Q: A phenylalanine sits beside an arginine in a loop of the target, a MoaD/ThiS family protein from Nocardia. How does this minibinder meet the surface around it?

The target sequence: MHTVILPAALRVHADGIPKVQCPGSTLDDVISHLTRQYPGIGSRIISADNTIRRFVNIYVDDEDVRSLNGMSTPLQEGATIIILSAVAGG

The starting binder: SSYERDFVREMREAFREIDELEEELEAAEEDDPVAEEFRVTAENIRELFRLYLYFRENPKGGDEEDERQRRQIERVLRKLIRRFRRLRRRRRQ

Here is the predicted structure of the unmutated complex.
Amino acid sequence: MHTVILPAALRVHADGIPKVQCPGSTLDDVISHLTRQYPGIGSRIISADNTIRRFVNIYVDDEDVRSLNGMSTPLQEGATIIILSAVAGG
Amino acid sequence: SSYERDFVREMREAFREIDELEEELEAAEEDDPVAEEFRVTAENIRELFRLYLYFRENPKGGDEEDERQRRQIERVLRKLIRRFRRLRRRRRQ
């Protein structure tokens, strides 16, 4: 199980919950599970081609996943995943 | 704690730098991609610091897990601040 930490912009799609427990071996598994739990959240994180959206940043245990394997990034047990979804221009 | 006070002071300094640069950017063209990257990075720093404060004041689950996650947030904040400062240096050149 991993902990996904959600910013305020995403919490509106997760019943206001700031942390969600998700299983998975890769980031892709975790985001798929999160989207099944909260259907509106996936389209705010990934594009239709399953890549991370431009102004979304995801950190797995302190590392930006764009510096790792992106959606294929493997997860150690008990990983913490921080999702930042800043909106450009406010 | 002395550690938390030092981190909060570090964050105050970073927010002063962010505010100063955003004031300079009000004169910049709105479609400047470097200015856009500054604004996105600044908003990420603000949002993540709000999360830091939220979790500090609203611990849930085990205390050890909450503290680990707060320290991870601190480390990510420091990475974002370094990115902000790198972007600022390049703009000033």
């Amino acid at each position: 199980m991993h902990t996904v930490i959600l910013p305020a912009a995403l919490r509106v799609h997760a019943d206001g919950i700031p942390k969600v427990q998700c299983p998975g071996s890769t980031l892709d598994d975790v985001i798929s599970h999160l989207t099944r739990q909260y259907p509106g959240i996936g389209s705010r994180i990934i594009s239709a081609d399953n890549t991370i959206r431009r102004f979304v940043n995801i950190y797995v245990d302190d590392e930006d996943v764009r510096s790792l394997n992106g959606m294929s990034t493997p997860l150690q047990e008990g990983a913490t995943i921080i999702i930042l979804s800043a909106v450009a221009g406010g | 704690s002395s550690y938390e006070r030092d981190f909060v002071r570090e964050m105050r300094e970073a927010f002063r730098e962010i505010d100063e640069l955003e004031e300079e950017l009000e004169a910049a063209e709105e479609d400047d991609p470097v200015a856009e990257e500054f604004r996105v990075t600044a908003e990420n720093i603000r949002e993540l610091f709000r999360l830091y404060l939220y979790f500090r004041e609203n611990p849930k689950g085990g205390d050890e897990e909450d503290e680990r996650q707060r320290r991870q947030i601190e480390r990510v904040l420091r990475k974002l601040i370094r990115r902000f400062r790198r972007l600022r240096r390049r703009r000033r050149q």

A: The binder's second helix runs from that residue, target Phe55, across target Ala86, Leu84 and Pro7. Its third helix reaches target Lys19, Thr80, Tyr59 and the acidic Asp62 and Glu63. All structures and outcomes here are computed predictions, not laboratory measurements.

Q: If you tried Val40→Ser, Glu47→Tyr and Gln69→Ser in the binder, what outcome for binding would you anticipate?

A: Essentially no predicted change, so the start remains the running best. Tyr47 hydrogen-bonds to the target's Leu6 backbone and spreads from Pro7 to Ala8 and Arg11. However, Ser40 leaves target Phe55, and Ser69 gives up a hydrogen bond to target Lys19. Gains and losses may cancel.

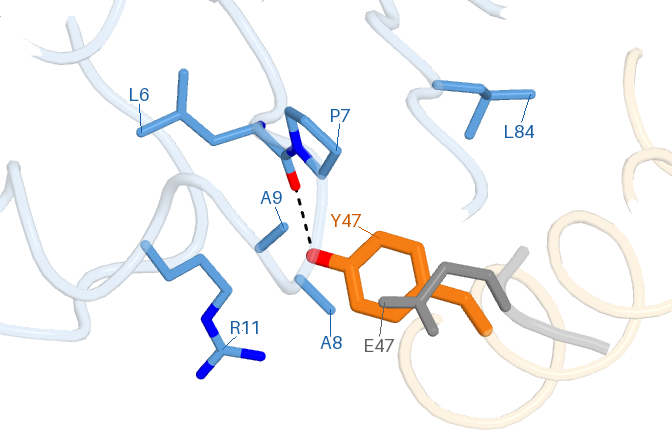
Glu47→Tyr, with the old side chain gray, the new one orange, and target residues including Pro7 and Arg11 blue. The close-ups each come from a single predicted structure, whose polar contacts are dashed; the discussion ignores those that don't recur across predictions.

Q: Is the interaction likely to be reinforced by the binder substitutions Glu47→Val, Phe55→Leu and Ile73→Val?

A: No, it is predicted to be undermined. The binder's Phe55 rests against target Ile5, Pro18 and Lys19, whereas leucine only grazes Lys19. Both valines keep roughly their predecessors' contacts, so the missing ring is a plausible cause, though it is not isolated.

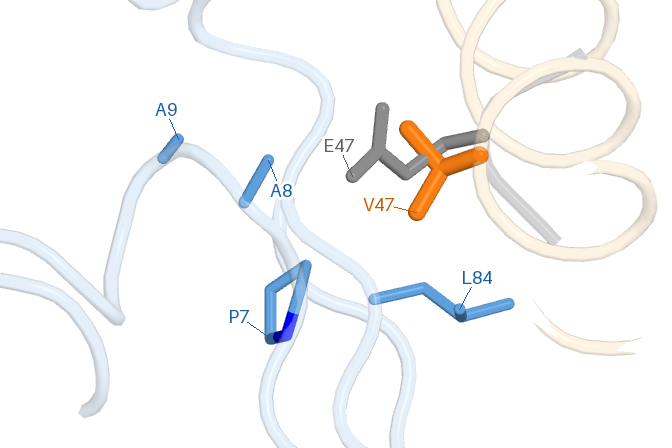
Glu47→Val beside target Pro7, Ala8 and Leu84.

Q: With Glu43→Ala, Tyr54→Phe and Asp66→Glu, would you call the result a stronger or weaker binder?

A: Neither; it is modelled as comparable. Phe54 still meets target Pro18, Ala43 nearly loses target Ala86, and Glu66 lacks aspartate's salt bridge to target Lys19. Neither weakened contact seems essential here.

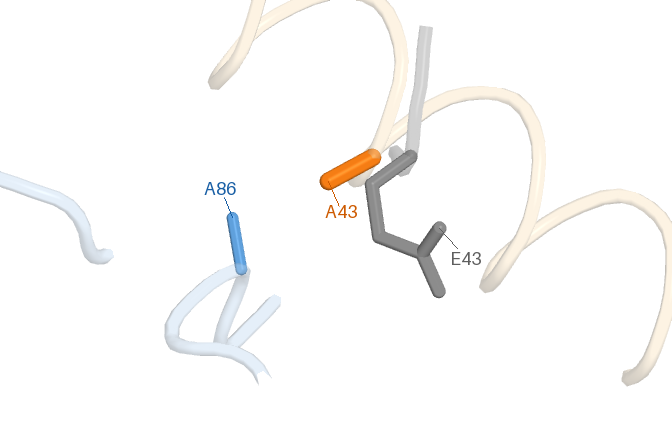
Glu43→Ala beside target Ala86.

Q: What would you anticipate from Leu51→Gln, Tyr54→Phe and Lys60→Arg?

A: Essentially no change in predicted binding. Gln51 trades nonpolar contact with target Ile5, Leu6 and Pro7 for a hydrogen bond to the Leu6 backbone, perhaps an even exchange. Phe54 only brushes target Pro18, and binder position 60 has no lasting contact either way.

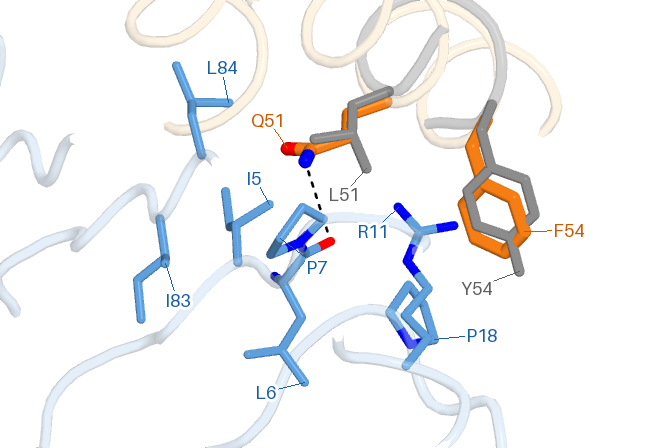
Leu51→Gln and Tyr54→Phe near target Ile5, Leu6, Pro7 and Pro18.

Q: Are Asn44→Phe and Glu47→Asp likely to reinforce the interaction?

A: Yes, the prediction improves, and this design becomes the running best. Where Asn44 touches only target Leu84, the phenylalanine also covers Asn57, Ser85 and Ala86. Asp47 keeps target Pro7 while adding a hydrogen bond to the Ala8 backbone and a salt bridge with Arg11. Binder Glu43 also gains a bond to the target's Val87 backbone. Both the broad ring and the shorter acid may help, but their shares cannot be separated.

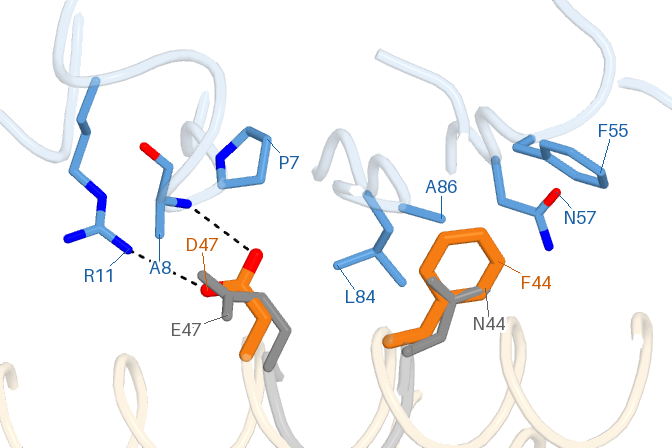
Asn44→Phe and Glu47→Asp among target Ala8, Arg11, Asn57, Leu84 and Ala86.

Q: Would Glu29→Gly and Arg90→Ile make that binder stronger or weaker?

A: Neither; expect it to be comparable. Position 29, in a binder loop, and position 90, late in the third helix, stay clear of any lasting contact with the target before and after.

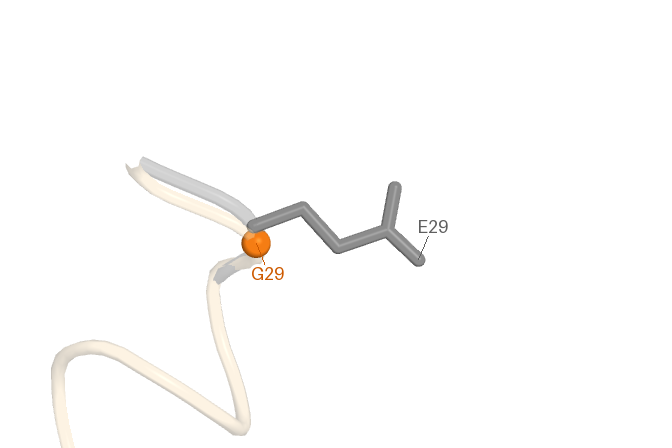
Glu29→Gly, with no target residue close enough to draw.

Q: What outcome would you expect from Leu51→Thr and Gln69→Thr?

A: Essentially no computed change. In the running best, Leu51 leans on target Arg11, and threonine hydrogen-bonds to it instead. Thr69 makes the opposite trade, dropping the bond to target Lys19 to lie against Ile5. Binder Glu43 also loses its backbone bond, while Phe44 reaches target Val56, so the changes may balance.

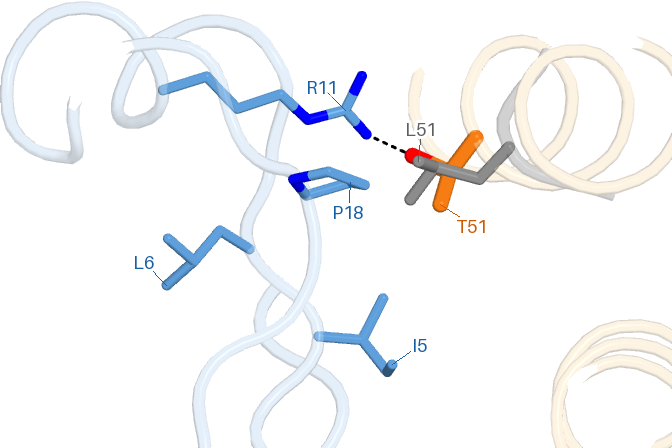
Leu51→Thr near target Ile5, Leu6 and Arg11.

Q: Is binding likely to be reinforced by Phe44→Leu and Leu48→Trp?

A: No, it is predicted to be severely undermined. Both original residues touch target Leu84, and after the substitutions the binder cannot be placed reliably. Tryptophan may be too bulky there, and leucine may cover less than the ring, but no trustworthy new contacts settle the matter.

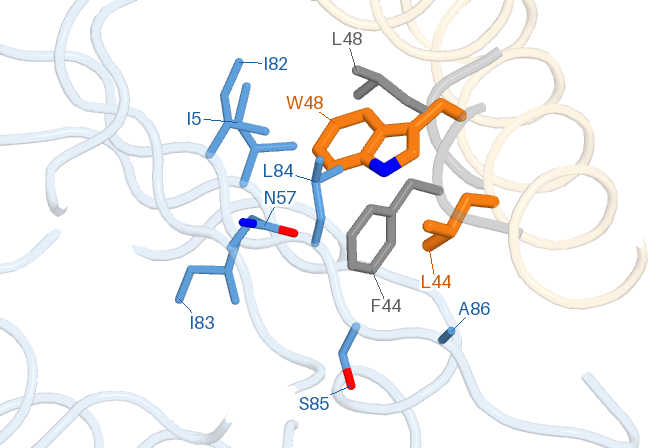
Phe44→Leu and Leu48→Trp with target Asn57, Ile82, Leu84 and Ala86.

Q: If Arg68→Tyr, Ile73→Met and Val76→Leu were made, would the binder be stronger or weaker?

A: Weaker, by the prediction. Tyr68 hydrogen-bonds to target Asp61 where arginine bonds to Thr80, and binder Gln72 loses its hold on Thr80 too. Leu76 keeps target Tyr59 and adds Ile82, while Met73 remains marginal. The added nonpolar contact may not repay the lost grip on target Thr80.

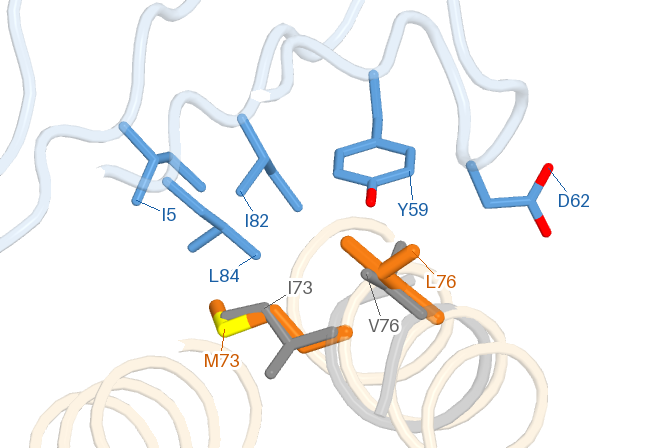
Val76→Leu and Ile73→Met near target Ile5, Tyr59 and Ile82.

Q: What would you anticipate for binding with Phe44→Gln and Ile73→Val?

A: Essentially no predicted change. Gln44 keeps target Leu84, loses Ser85 and Ala86, and hydrogen-bonds to target Asn57 and the backbone of target Phe55. Polar bonds can apparently stand in for some of the ring's coverage. Binder position 73 stays at the edge of the contact.

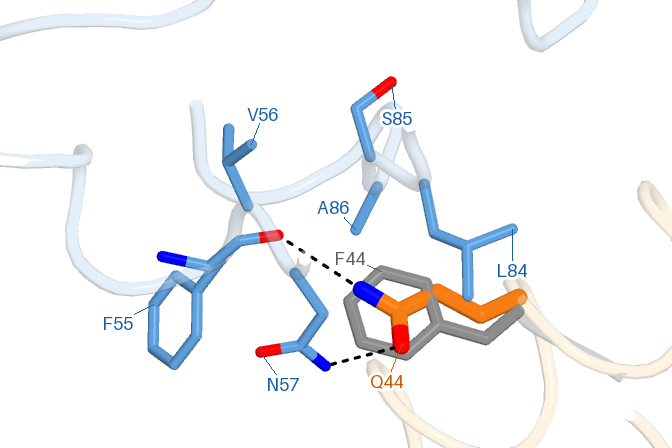
Phe44→Gln among target Phe55, Asn57 and Leu84.

Q: Are Glu36→Ile and Leu48→Glu likely to reinforce the interaction?

A: No, predicted binding falls steeply, and no dependable arrangement of the complex emerges. Isoleucine cannot replace Glu36's salt bridge with target Arg54, and Glu48 would put a charge where leucine meets the nonpolar target Leu84. That charge could be costly, though this is inferred from the old contacts alone.

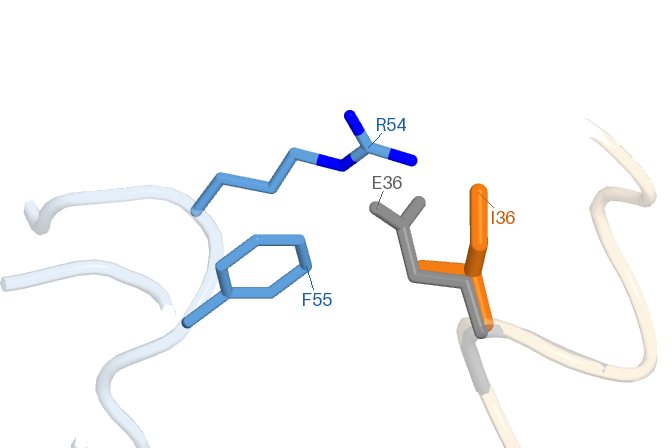
Glu36→Ile, laid onto the earlier design's pose, beside target Arg54 and Phe55.

Q: Would Glu36→Lys and Leu51→Ile give a stronger or weaker binder?

A: Neither; it is modelled as comparable. Lys36 loses the bridge to target Arg54 but still lies against target Phe55, and position 51 shifts from target Arg11 to Ile5. Since even a reversed charge is tolerated at 36, Leu48→Glu looks the likelier cause of the previous design's fall.

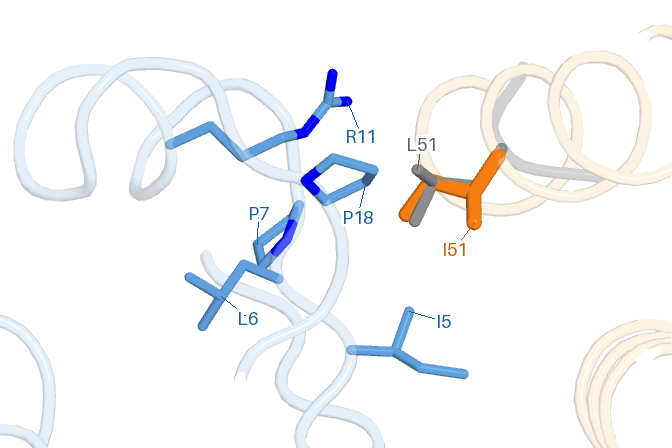
Leu51→Ile near target Ile5, Pro7 and Arg11.

Q: What outcome would you anticipate from Asp47→Val, Leu48→Val and Gln69→Ser?

A: A large predicted decline. Val47 keeps target Pro7 but cannot bond to Ala8 or Arg11, and Ser69 loses the bond to target Lys19. Val48 still touches target Leu84, with a shorter reach. Contacts with target Ala86, Val87 and Thr80 also drop away, suggesting a general loosening that cannot be pinned on one substitution.

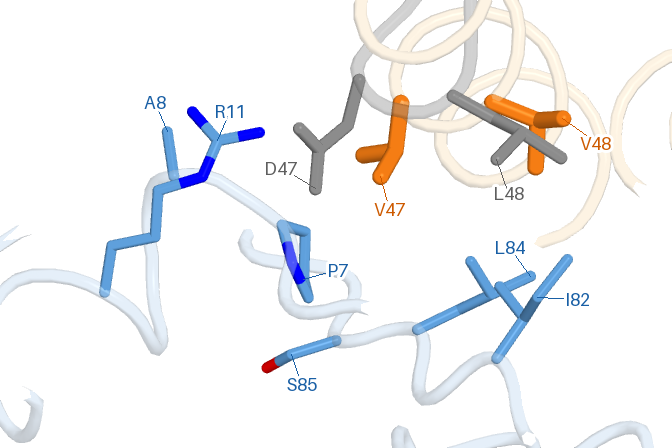
Asp47→Val and Leu48→Val with target Pro7, Ala8, Arg11 and Leu84.

Q: Is the interaction likely to be reinforced by Gln72→Val and Arg75→Asp?

A: Yes, it is predicted to strengthen, and this design becomes the running best. Val72 gives up a hydrogen bond to target Thr80 but stays against Thr80 and Asp62 and adds Asp61. Asp75 replaces a salt bridge to target Asp62 with a like charge, which should repel and does not explain the gain. Binder Gln69, Ile73 and Val76 settle against target Thr3, Ile5 and Ile82 respectively, so a snugger third helix may outweigh that repulsion.

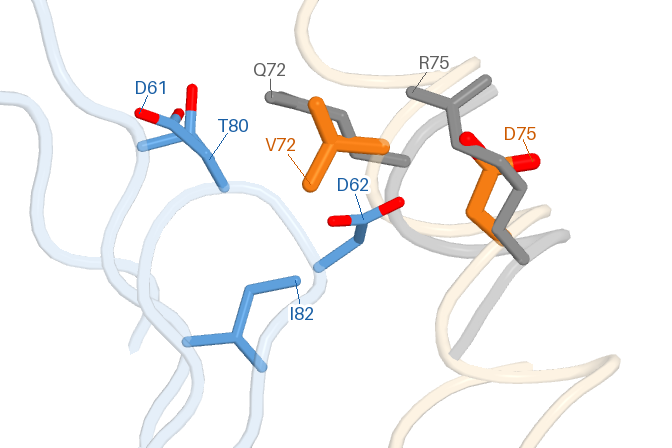
Gln72→Val and Arg75→Asp beside target Asp61, Asp62 and Thr80.

Q: With Glu43→Gln and Ile73→Met, would you call the binder stronger or weaker?

A: Neither; the computed result is comparable. Gln43 preserves the contact with target Ala86 and the bond to the Val87 backbone, which evidently need no charge. Met73 adds target Ile82 to Ile5, but binder Asp47 loses target Pro7, Ala8 and Arg11, possibly offsetting that.

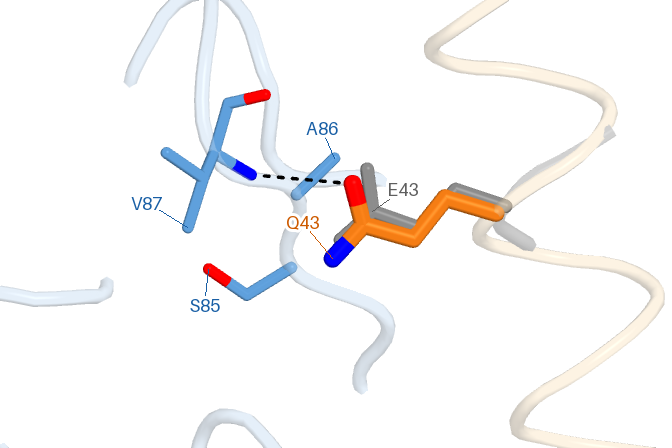
Glu43→Gln beside target Ser85, Ala86 and Val87.

Q: If you tried Glu65→Arg and Gln69→Asp, what would you anticipate?

A: Essentially no change in predicted binding. Arg65 hydrogen-bonds to target Thr3, which glutamate hardly reaches, and touches Gly78. Asp69 trades hydrogen bonds to target Thr3 and Lys19 for a salt bridge with Lys19 and a bond to Thr80. Binder Arg68 gains polar partners too. The contacts do not explain why these additions bring no benefit.

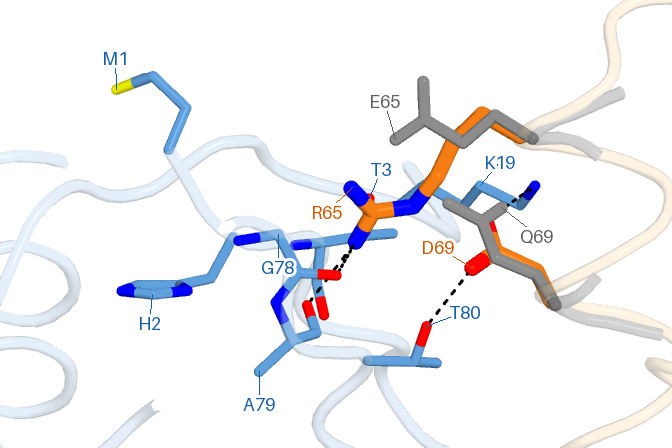
Gln69→Asp and Glu65→Arg near target Thr3, Lys19, Gly78 and Thr80.

Q: Are Glu43→Gln, Leu51→Thr and Asp75→Arg likely to reinforce the interaction?

A: Yes, predicted binding improves, and all three enter the running best. Arg75 restores the salt bridge with target Asp62 in place of a repulsion. Gln43 keeps glutamate's contacts, and Thr51 leaves target Ile5 to bond with Arg11, as binder Asp47 loses its bridge there. Gln43 and Thr51 each appear in earlier neutral designs, so the restored charge pair is the likeliest contributor, though not an isolated one.

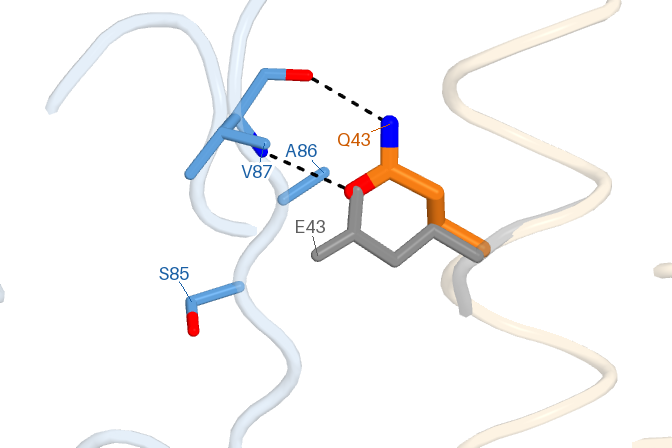
Glu43→Gln with target Ser85, Ala86 and Val87.

Q: Would Phe44→Asp, Arg68→Glu and Val72→Pro make a stronger or weaker binder?

A: Far weaker, as modelled. Asp44 bonds to target Asn57 but loses Ser85 and Ala86 and, unlike the tolerated glutamine, sets a charge against Leu84. Glu68 drops the bond to the target's Gly78 backbone. Pro72 keeps only target Thr80 and may distort the third helix, which would fit the contacts lost with target Thr3 and Lys19. Any of the three could contribute.

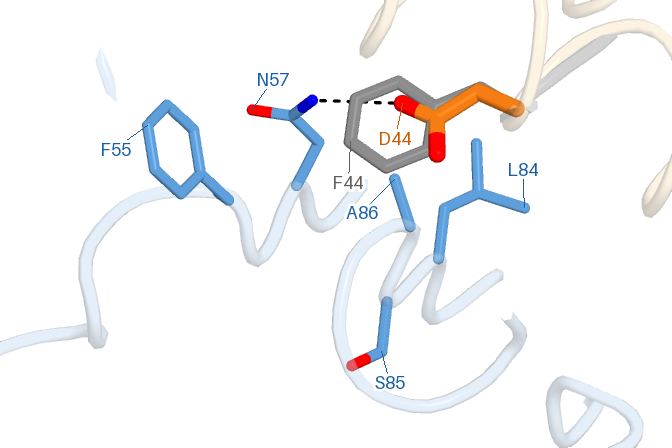
Phe44→Asp among target Asn57, Leu84, Ser85 and Ala86.

Q: Which design is best overall?

A: The one carrying Glu43→Gln, Asn44→Phe, Glu47→Asp, Leu51→Thr and Gln72→Val, with position 75 back at arginine. It is predicted to bind far better than the start, with a confidently modelled interface.

Its sequence: SSYERDFVREMREAFREIDELEEELEAAEEDDPVAEEFRVTAQFIRDLFRTYLYFRENPKGGDEEDERQRRVIERVLRKLIRRFRRLRRRRRQ

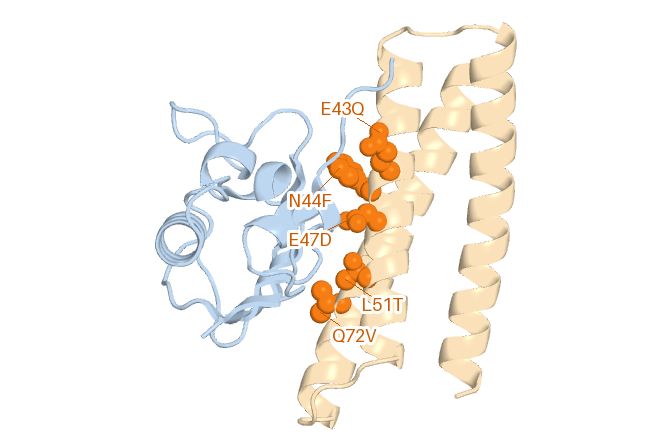
The final complex, with the target pale blue, the binder pale orange, and side chains that differ from the start as orange spheres.

Q: What does this target want from a binder?

A: The predictions favor uncharged cover over target Leu84, from leucine at binder position 48 and phenylalanine at 44, where glutamine is also tolerated. Nearby, they favor Asp47 for the target's Ala8 backbone and the binder's Phe55 ring for target Ile5 and Pro18, while positions 36, 43 and 51 accept varied side chains. On the third helix, they favor compact valines at 72 and 76 and arginine at 75 facing target Asp62.

They disfavor designs with a charged, bulkier or smaller residue at 48, an acid at 44, valine at 47, leucine at 55 or proline at 72, although each warning comes from combined substitutions. Extra polar contacts at the rim do not by themselves improve predicted binding.